# Editing a helical minibinder against PhoU

The starting design is a 77-residue minibinder that lays its second and third helices against a helical face of PhoU, a phosphate-specific transport system accessory protein from Pacificimonas.

Target: MSSPPSPPGHTVKSFDDDLRSLRSMIGRMGGLARKQLDDSIEALLTSDEEAADRICAKDKELDEMEMEAEAYAISIIARRAPMAGDLREVIAALKIGSVIERVGDYAKNCARRVSVLAGHVDRGVHPGIAEMARMASSLLDDALTSFAQRDSELAKKVAAGDEAIDDYYESLFQALLAQIAEDPNQTATATHFIFIIKNLERVGDHATNIAEMVHYSATGDHIADRPKGGDATEISLPL

Starting binder: MSEERREELRRLLIKLHKEAIEILNQPPGEDVEDKEDALLERMVAVLEENAGDPEFRERLAELIYGFMQQILAKRRQ

Predicted starting complex, target first:
């Protein structure tokens, strides 16, 4: 026995089991939220009102899972008094769970517009919404995978991918505004589609938030911030 | 349509316009985005509820359009 004494590392097996259970809860939440998002967009693109109703009826499931994960995380902290690195992992998992619940809200918000748009789908459906949805779902999947695998490098890639979604969002937003300008009778339909692309862009933002939590939990460092929007200065609206 | 209803719709349009400007003057953030969404939802609902009044509908559509343009412009900054 010749090893010098060293401080104990993260060796408490019951904490590792608790953290594994918490992370498993978060992982199940992530899978459900992504499925709800994908299903909501499919229901929109196929005008499937029954599928949309099922998604809206299940909207509390993620809320309940998030509340359970929060209670479990609090219990871990109270029972284990985790040290700095271990505490970061519990806090990151809790924050990631909250972000996942917000993705579920966006899926519900998209699903509830299916019935309003069903009578107008043949006029306002853009192939671009389908592509933006694919991009948002893929970025979310990568973020969730980075969490599941503790992959800080994949997390950094997720942050870079959000720019593509932002660019697509701006292009679609302008296209929908142009539709309103060309035919004001399409204002309601176009606005509902604008809500859908706003939600998809927010999924991309939330994928970035998940990736930042993964990176922080692994390294103690933050990913470099993206440029922020500026303040509005002088506003003029028609009246 | 009655004169009372016409005046009611005019006051509603003015109120919505003022709310839009108040929101657009706030700094960017998740809280202001929720307010933007809430006002857009309300304006669209009002638009759909008053489909039988073409003049009001056109004025509200113009407000919705202008509000959305400013939301997009503000986001890019």
């Amino acid at each position: 026995m010749s090893s010098p004494p060293s401080p104990p590392g993260h060796t408490v097996k019951s904490f590792d089991d608790d953290l594994r259970s918490l992370r498993s809860m978060i992982g199940r939440m992530g899978g459900l939220a992504r499925k709800q998002l994908d299903d909501s967009i499919e229901a929109l693109l196929t005008s499937d009102e029954e599928a949309a109703d099922r998604i809206c009826a299940k909207d509390k499931e993620l809320d309940e899972m998030e509340m359970e994960a929060e209670a479990y995380a609090i219990s871990i902290i109270a029972r284990r008094a985790p040290m700095a690195g271990d505490l970061r992992e519990v806090i990151a998992a809790l924050k990631i769970g909250s972000v996942i619940e917000r993705v579920g809200d966006y899926a519900k918000n998209c699903a509830r517009r299916v019935s309003v748009l069903a009578g107008h789908v043949d006029r306002g459906v853009h192939p671009g919404i389908a592509e933006m949805a694919r991009m948002a779902s893929s970025l979310l999947d990568d973020a969730l995978t980075s969490f599941a695998q503790r992959d800080s490098e994949l997390a950094k890639k997720v942050a870079a991918g959000d720019e593509a979604i932002d660019d697509y969002y701006e292009s679609l937003f302008q296209a929908l505004l142009a539709q309103i300008a060309e035919d004001p009778n399409q204002t309601a339909t176009a606005t509902h589609f604008i809500f859908i692309i706003k939600n998809l862009e927010r999924v991309g933002d939330h994928a970035t938030n998940i990736a930042e939590m993964v990176h922080y939990s692994a390294t103690g460092d933050h990913i470099a911030d993206r440029p922020k929007g500026g303040d509005a200065t002088e506003i003029s609206l028609p009246l | 349509m009655s004169e009372e209803r016409r005046e009611e719709l005019r006051r509603l349009l003015i109120k919505l316009h003022k709310e839009a400007i108040e929101i657009l003057n706030q700094p960017p953030g998740e809280d202001v985005e929720d307010k933007e969404d809430a006002l857009l939802e309300r304006m669209v609902a009002v638009l759909e509820e008053n489909a039988g009044d073409p003049e009001f509908r056109e004025r509200l559509a113009e407000l919705i359009y202008g509000f959305m343009q400013q939301i997009l412009a503000k986001r890019r900054q």

Every structure and outcome here comes from prediction, not experiment. Residues numbered above 100 all belong to the target.

Helix 2 presents acidic side chains to the target's R102, R112, R113, K198 and R202, and nonpolar ones to the stretch from T187 to F195. Helix 3 covers F173, L177 and I180, then ends with arginines facing an acidic patch. Helix 1 reaches the target's C-terminal tail.

## Candidate 1: Y65→I

Y65, in helix 3, lies against L177, I180 and A181. With Y65→I, the binder is predicted to grip the target worse. Isoleucine reaches only I180, and V44 loses contact with H192. The shorter, branched side chain probably cannot span the surface that the ring covers.

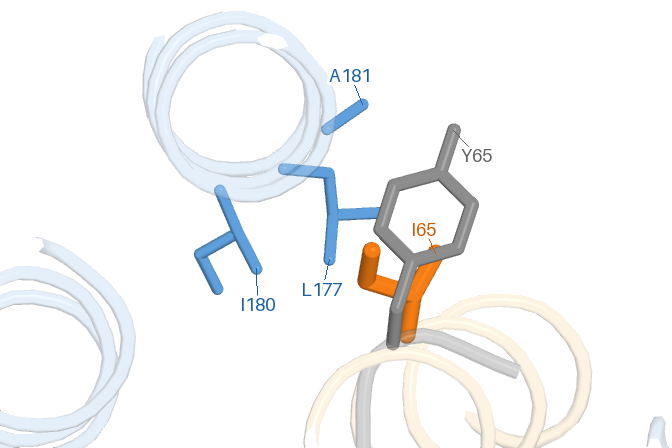
Y65→I beside L177, I180 and A181, with the old side chain gray, the new one orange and target residues blue. These views use one predicted model apiece and draw its polar contacts as dashes; the text goes by what most predictions agree on, which may be fewer bonds.

## Candidate 2: E41→A

E41, in helix 2, forms salt bridges with R112 and R113 and touches F195. By the model's reckoning, the E41→A variant is a weaker binder than the running best. Alanine still meets F195 but cannot pair with the arginines, which points to the charge as the useful feature.

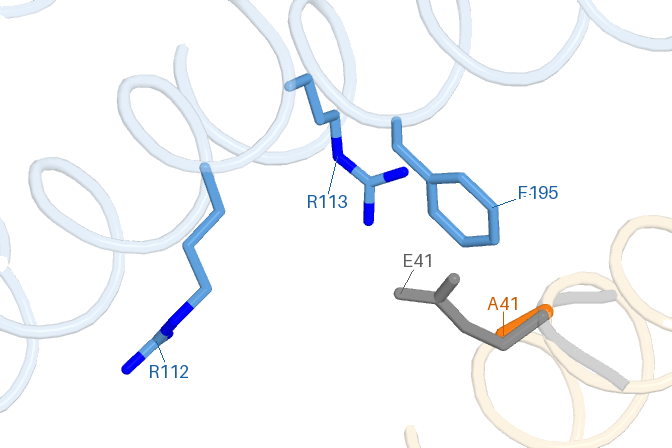
E41→A with target residues R112, R113 and F195.

## Candidate 3: R75→K

R75, near the end of helix 3, pairs with D166 and E201 and rests against Y169. The binder bearing R75→K is expected to stick about as well as the running best. Lysine gives up D166 but retains Y169 and the E201 salt bridge, which apparently suffices. The starting design stays in place.

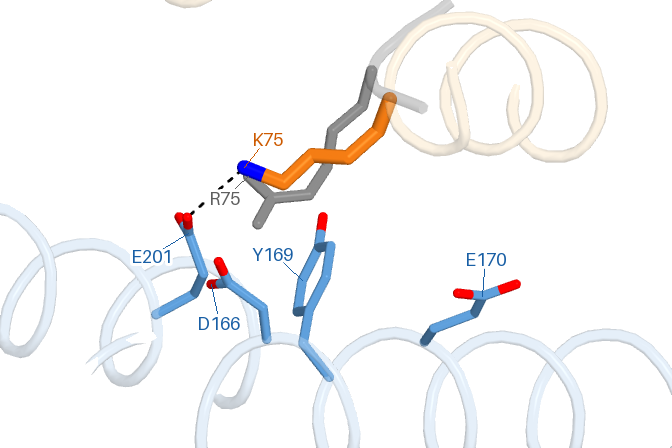
R75→K with target residues D166, Y169, E170 and E201.

## Candidate 4: F67→Y and K74→E

Both sit in helix 3, where F67 makes no lasting target contact and K74 only grazes A232. With these edits, the predicted grip is about the same. Neither new residue engages the target, which may be why even a charge reversal is tolerated. Neither is kept.

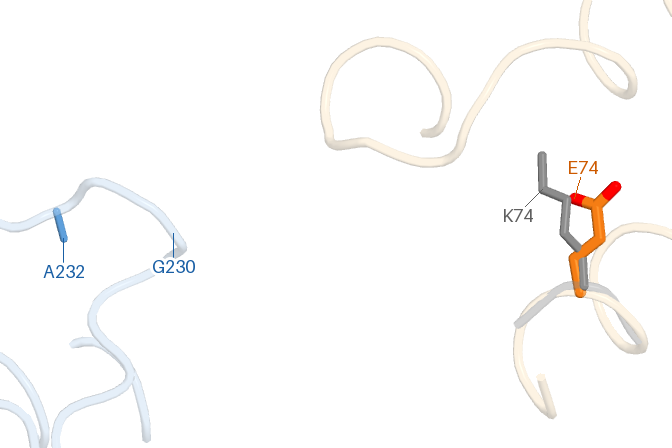
K74→E with target residues G230 and A232.

## Candidate 5: R57→T and R59→N

In helix 3, R57 hydrogen-bonds to N185, while R59 has no regular partner on the target. The model makes this variant about as good a binder as the running best, which stands. Neither replacement holds a target contact, so the N185 bond looks dispensable.

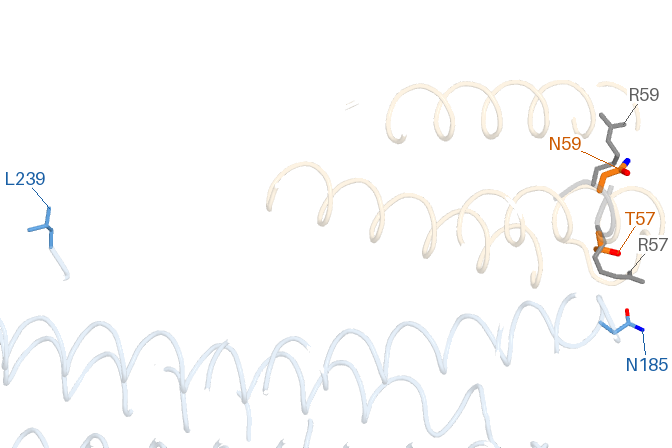
R57→T and R59→N with target residues N185 and L239.

## Candidate 6: I14→V and V44→P

I14, in helix 1, is away from the interface; V44, in helix 2, nestles against A188, T191 and H192. The binder bearing both edits is predicted to stick far worse than the running best. Proline keeps those neighbours, but the E48–H192 hydrogen bond and the E41–F195 and Y65–A181 contacts disappear. Lacking a backbone amide hydrogen, proline plausibly distorts the helix, though I14→V may contribute too.

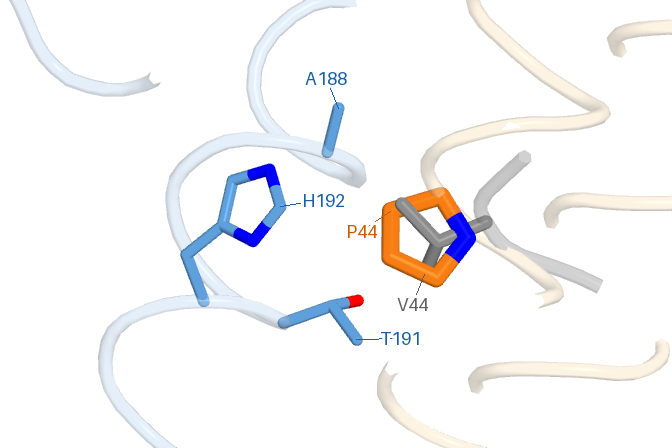
V44→P with target residues A188, T191 and H192.

## Candidate 7: H17→R

H17, in helix 1, touches L239 at the tip of the target's tail. With H17→R, the computed grip is about the same, and the edit is dropped. Arginine lies along L237 and L239 and hydrogen-bonds to the backbone of L237 and P238. Such contacts may be worth little if the tail is mobile.

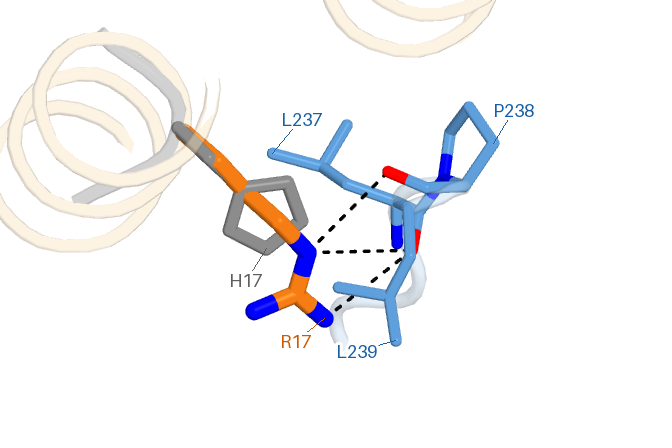
H17→R with target residues L237, P238 and L239.

## Candidate 8: L24→M and A61→L

L24, in helix 1, touches L237, and A61, in helix 3, sits against T187. By the model's reckoning, this is a much weaker binder than the running best. M24 leaves the tail, L61 meets I180 and A181 instead of T187, and the binder moves, breaking the E48–H192 bond. Crowding at position 61 is a reasonable suspicion, but the edits are not separated.

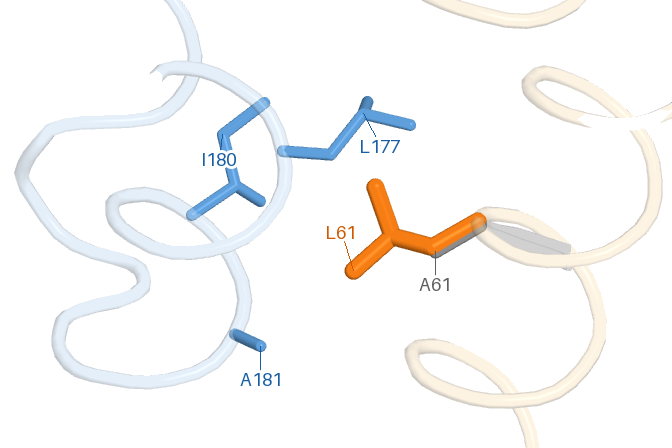
A61→L with target residues L177, I180 and A181, the old binder overlaid on the new pose.

## Candidate 9: F67→W and L72→V

In helix 3, F67 stays clear of the target, whereas L72 contacts E170, F173 and Q174. The binder bearing this pair is expected to stick far worse than the running best. It settles differently, with V72 against Y169 and E201, W67 still unengaged, and Y65 off I180 and A181. Valine's shorter reach and poorer helix propensity could explain this, as could tryptophan's bulk within the binder.

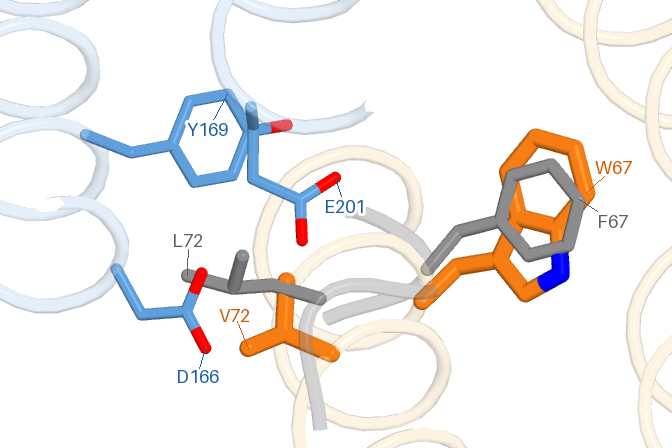
L72→V and F67→W with target residues D166, Y169 and E201, the old binder overlaid on the new pose.

## Candidate 10: E48→Q

E48, in helix 2, touches A188 and hydrogen-bonds to H192. With E48→Q, the predicted grip is far worse. Glutamine keeps A188 but loses the histidine, and the binder repositions, giving up the D37–F195 and L47–A188 contacts. Since the side chains are nearly the same shape, the carboxylate itself seems to matter.

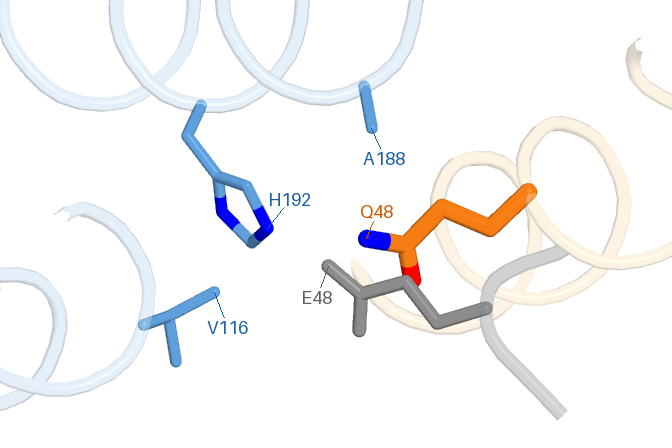
E48→Q with target residues V116, A188 and H192.

## Candidate 11: L47→F

L47, in helix 2, rests on T187 and A188. The model rates the L47→F variant a stronger binder than the running best. Phenylalanine keeps both partners, and the binder adjusts its seating so that A61 also meets P184. The broad ring probably covers these small residues more fully. This becomes the running best.

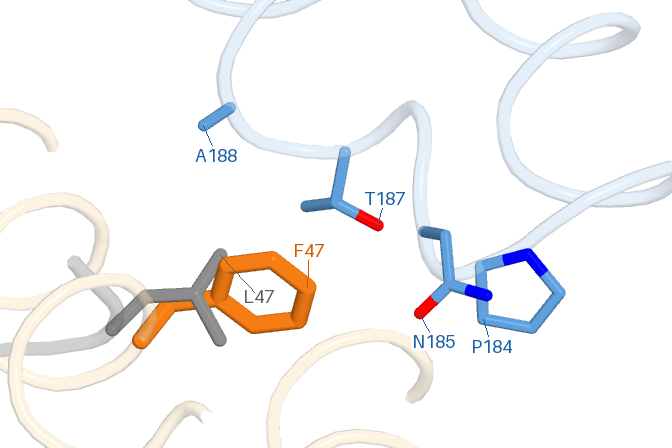
L47→F with target residues P184, N185, T187 and A188.

## Candidate 12: E33→K and L72→F

E33, in helix 2, pairs with R202, and L72, in helix 3, contacts E170, F173 and Q174. The binder bearing both edits is predicted to stick worse than the running best. K33 merely brushes R202 and D205, while F72 trades Q174 for Y169. Replacing a salt bridge with like charges is a likely cost, although the ring may also fit poorly.

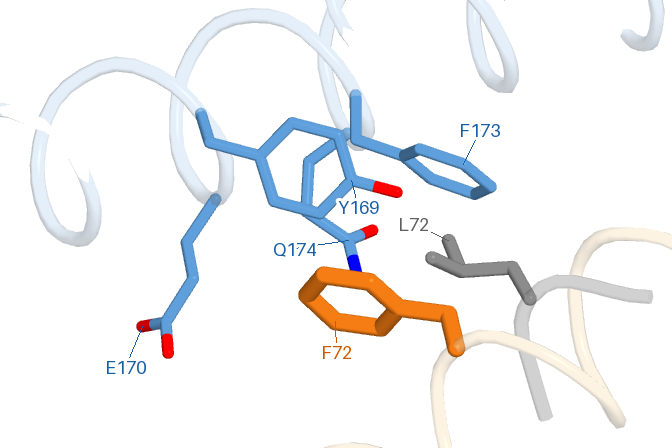
L72→F with target residues Y169, E170, F173 and Q174.

## Candidate 13: A61→S and R76→L

In helix 3, A61 now touches P184 and T187, and R76 forms a salt bridge with E170. With these edits, the binder is predicted to grip better. Serine keeps both neighbours and adds a hydrogen bond to T187; leucine leans on E170 without a charge pair. A small hydroxyl plausibly suits this close approach, but either edit could supply the gain. Both join F47 in the running best.

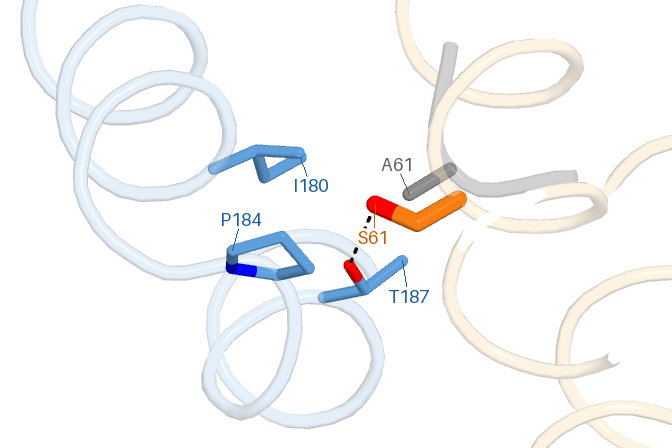
A61→S with target residues I180, P184 and T187.

## Candidate 14: E48→I

E48 still touches A188 and hydrogen-bonds to H192. By the model's reckoning, the E48→I variant is a weaker binder than the running best. Like glutamine, isoleucine retains A188 and loses the hydrogen bond, again suggesting that H192 prefers an acidic partner. Added contacts from M68 to I180 and T191 do not compensate.

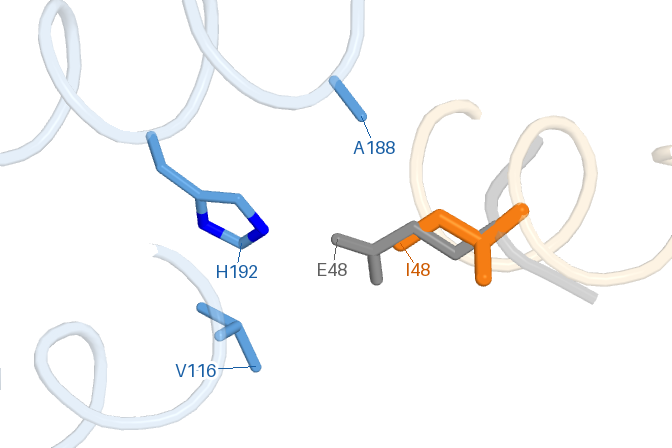
E48→I with target residues V116, A188 and H192.

## Candidate 15: R75→K

In the current design, R75 lies against Y169 and pairs with E201. The binder bearing R75→K is expected to stick about as well as the running best. Lysine preserves both interactions and adds a salt bridge to D205. Either long, positive side chain seems to serve, and arginine stays.

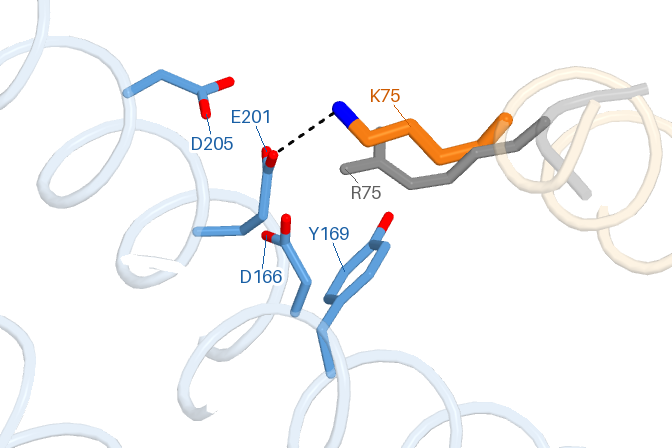
R75→K with target residues D166, Y169, E201 and D205.

## Candidate 16: P28→L and E58→Q

Neither P28, in the loop after helix 1, nor E58, in helix 3, consistently touches the target. With both edits, the modelled grip is about the same. L28 reaches G229 and Q58 reaches P184, but these contacts are probably too peripheral to matter. The running best is unchanged.

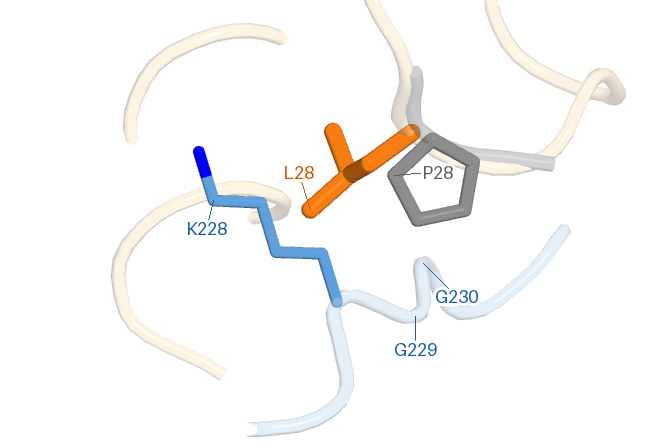
P28→L with target residues K228, G229 and G230, the old binder overlaid on the new pose.

## Candidate 17: H17→R

H17, in helix 1, now has no persistent target contact. The model finds the H17→R variant about as good a binder as the running best. Arginine again touches L237 and L239 and bonds to the backbone of L237 and P238, while E62 and L63 also meet the tail. Engaging it still seems to add little, and the edit is not kept.

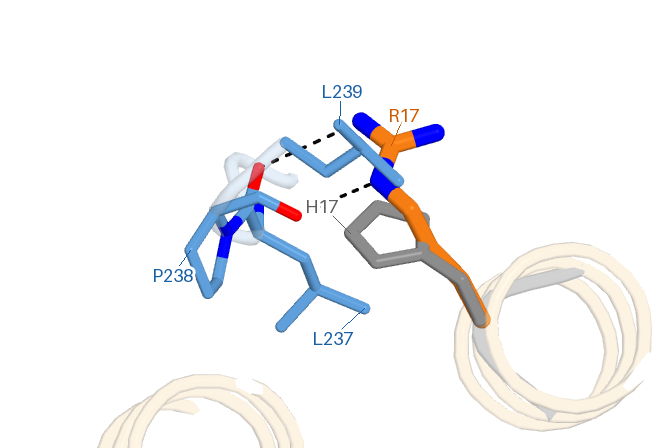
H17→R with target residues L237, P238 and L239, the old binder overlaid on the new pose.

## What this target wants from a binder

The best design is candidate 13, carrying L47→F, A61→S and R76→L. Its interface is confidently modelled, and it is predicted to bind better than the start.

Final binder: MSEERREELRRLLIKLHKEAIEILNQPPGEDVEDKEDALLERMVAVFEENAGDPEFRERLSELIYGFMQQILAKRLQ

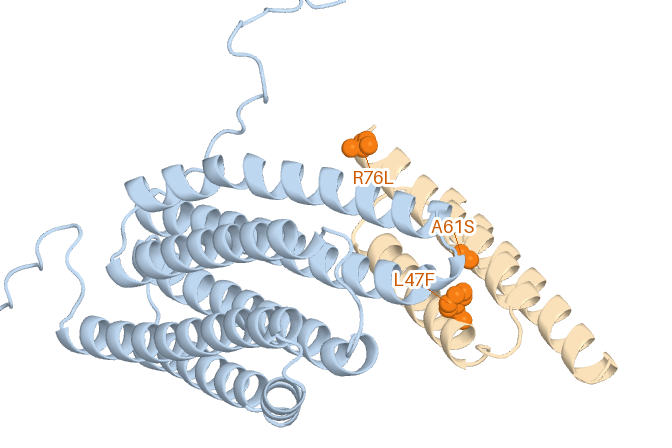
The final complex, with the target pale blue, the binder pale orange and side chains that differ from the start as orange spheres.

On helix 2, the predictions favor acids: E41 facing R113 and, most sensitively, E48 facing H192. E33 and D37 extend that pattern toward K198 and R202, though neither is tested alone. Between and beside the acids, L40 and V44 supply nonpolar contact, and position 47 does better with an aromatic ring over T187 and A188.

On helix 3, they favor tyrosine at 65 across L177, I180 and A181, and either arginine or lysine at 75 beside E201. I64 and M68, both untested, fill out the nonpolar face. A small residue at 61, leucine at 72 and leucine at 76 are supported only by paired edits.

The predictions argue against removing the acids at 41 or 48 or shrinking Y65 and, less directly, against proline within helix 2, bulk at 61 or positive charge at 33. Extra contacts with the target's tail bring no predicted benefit.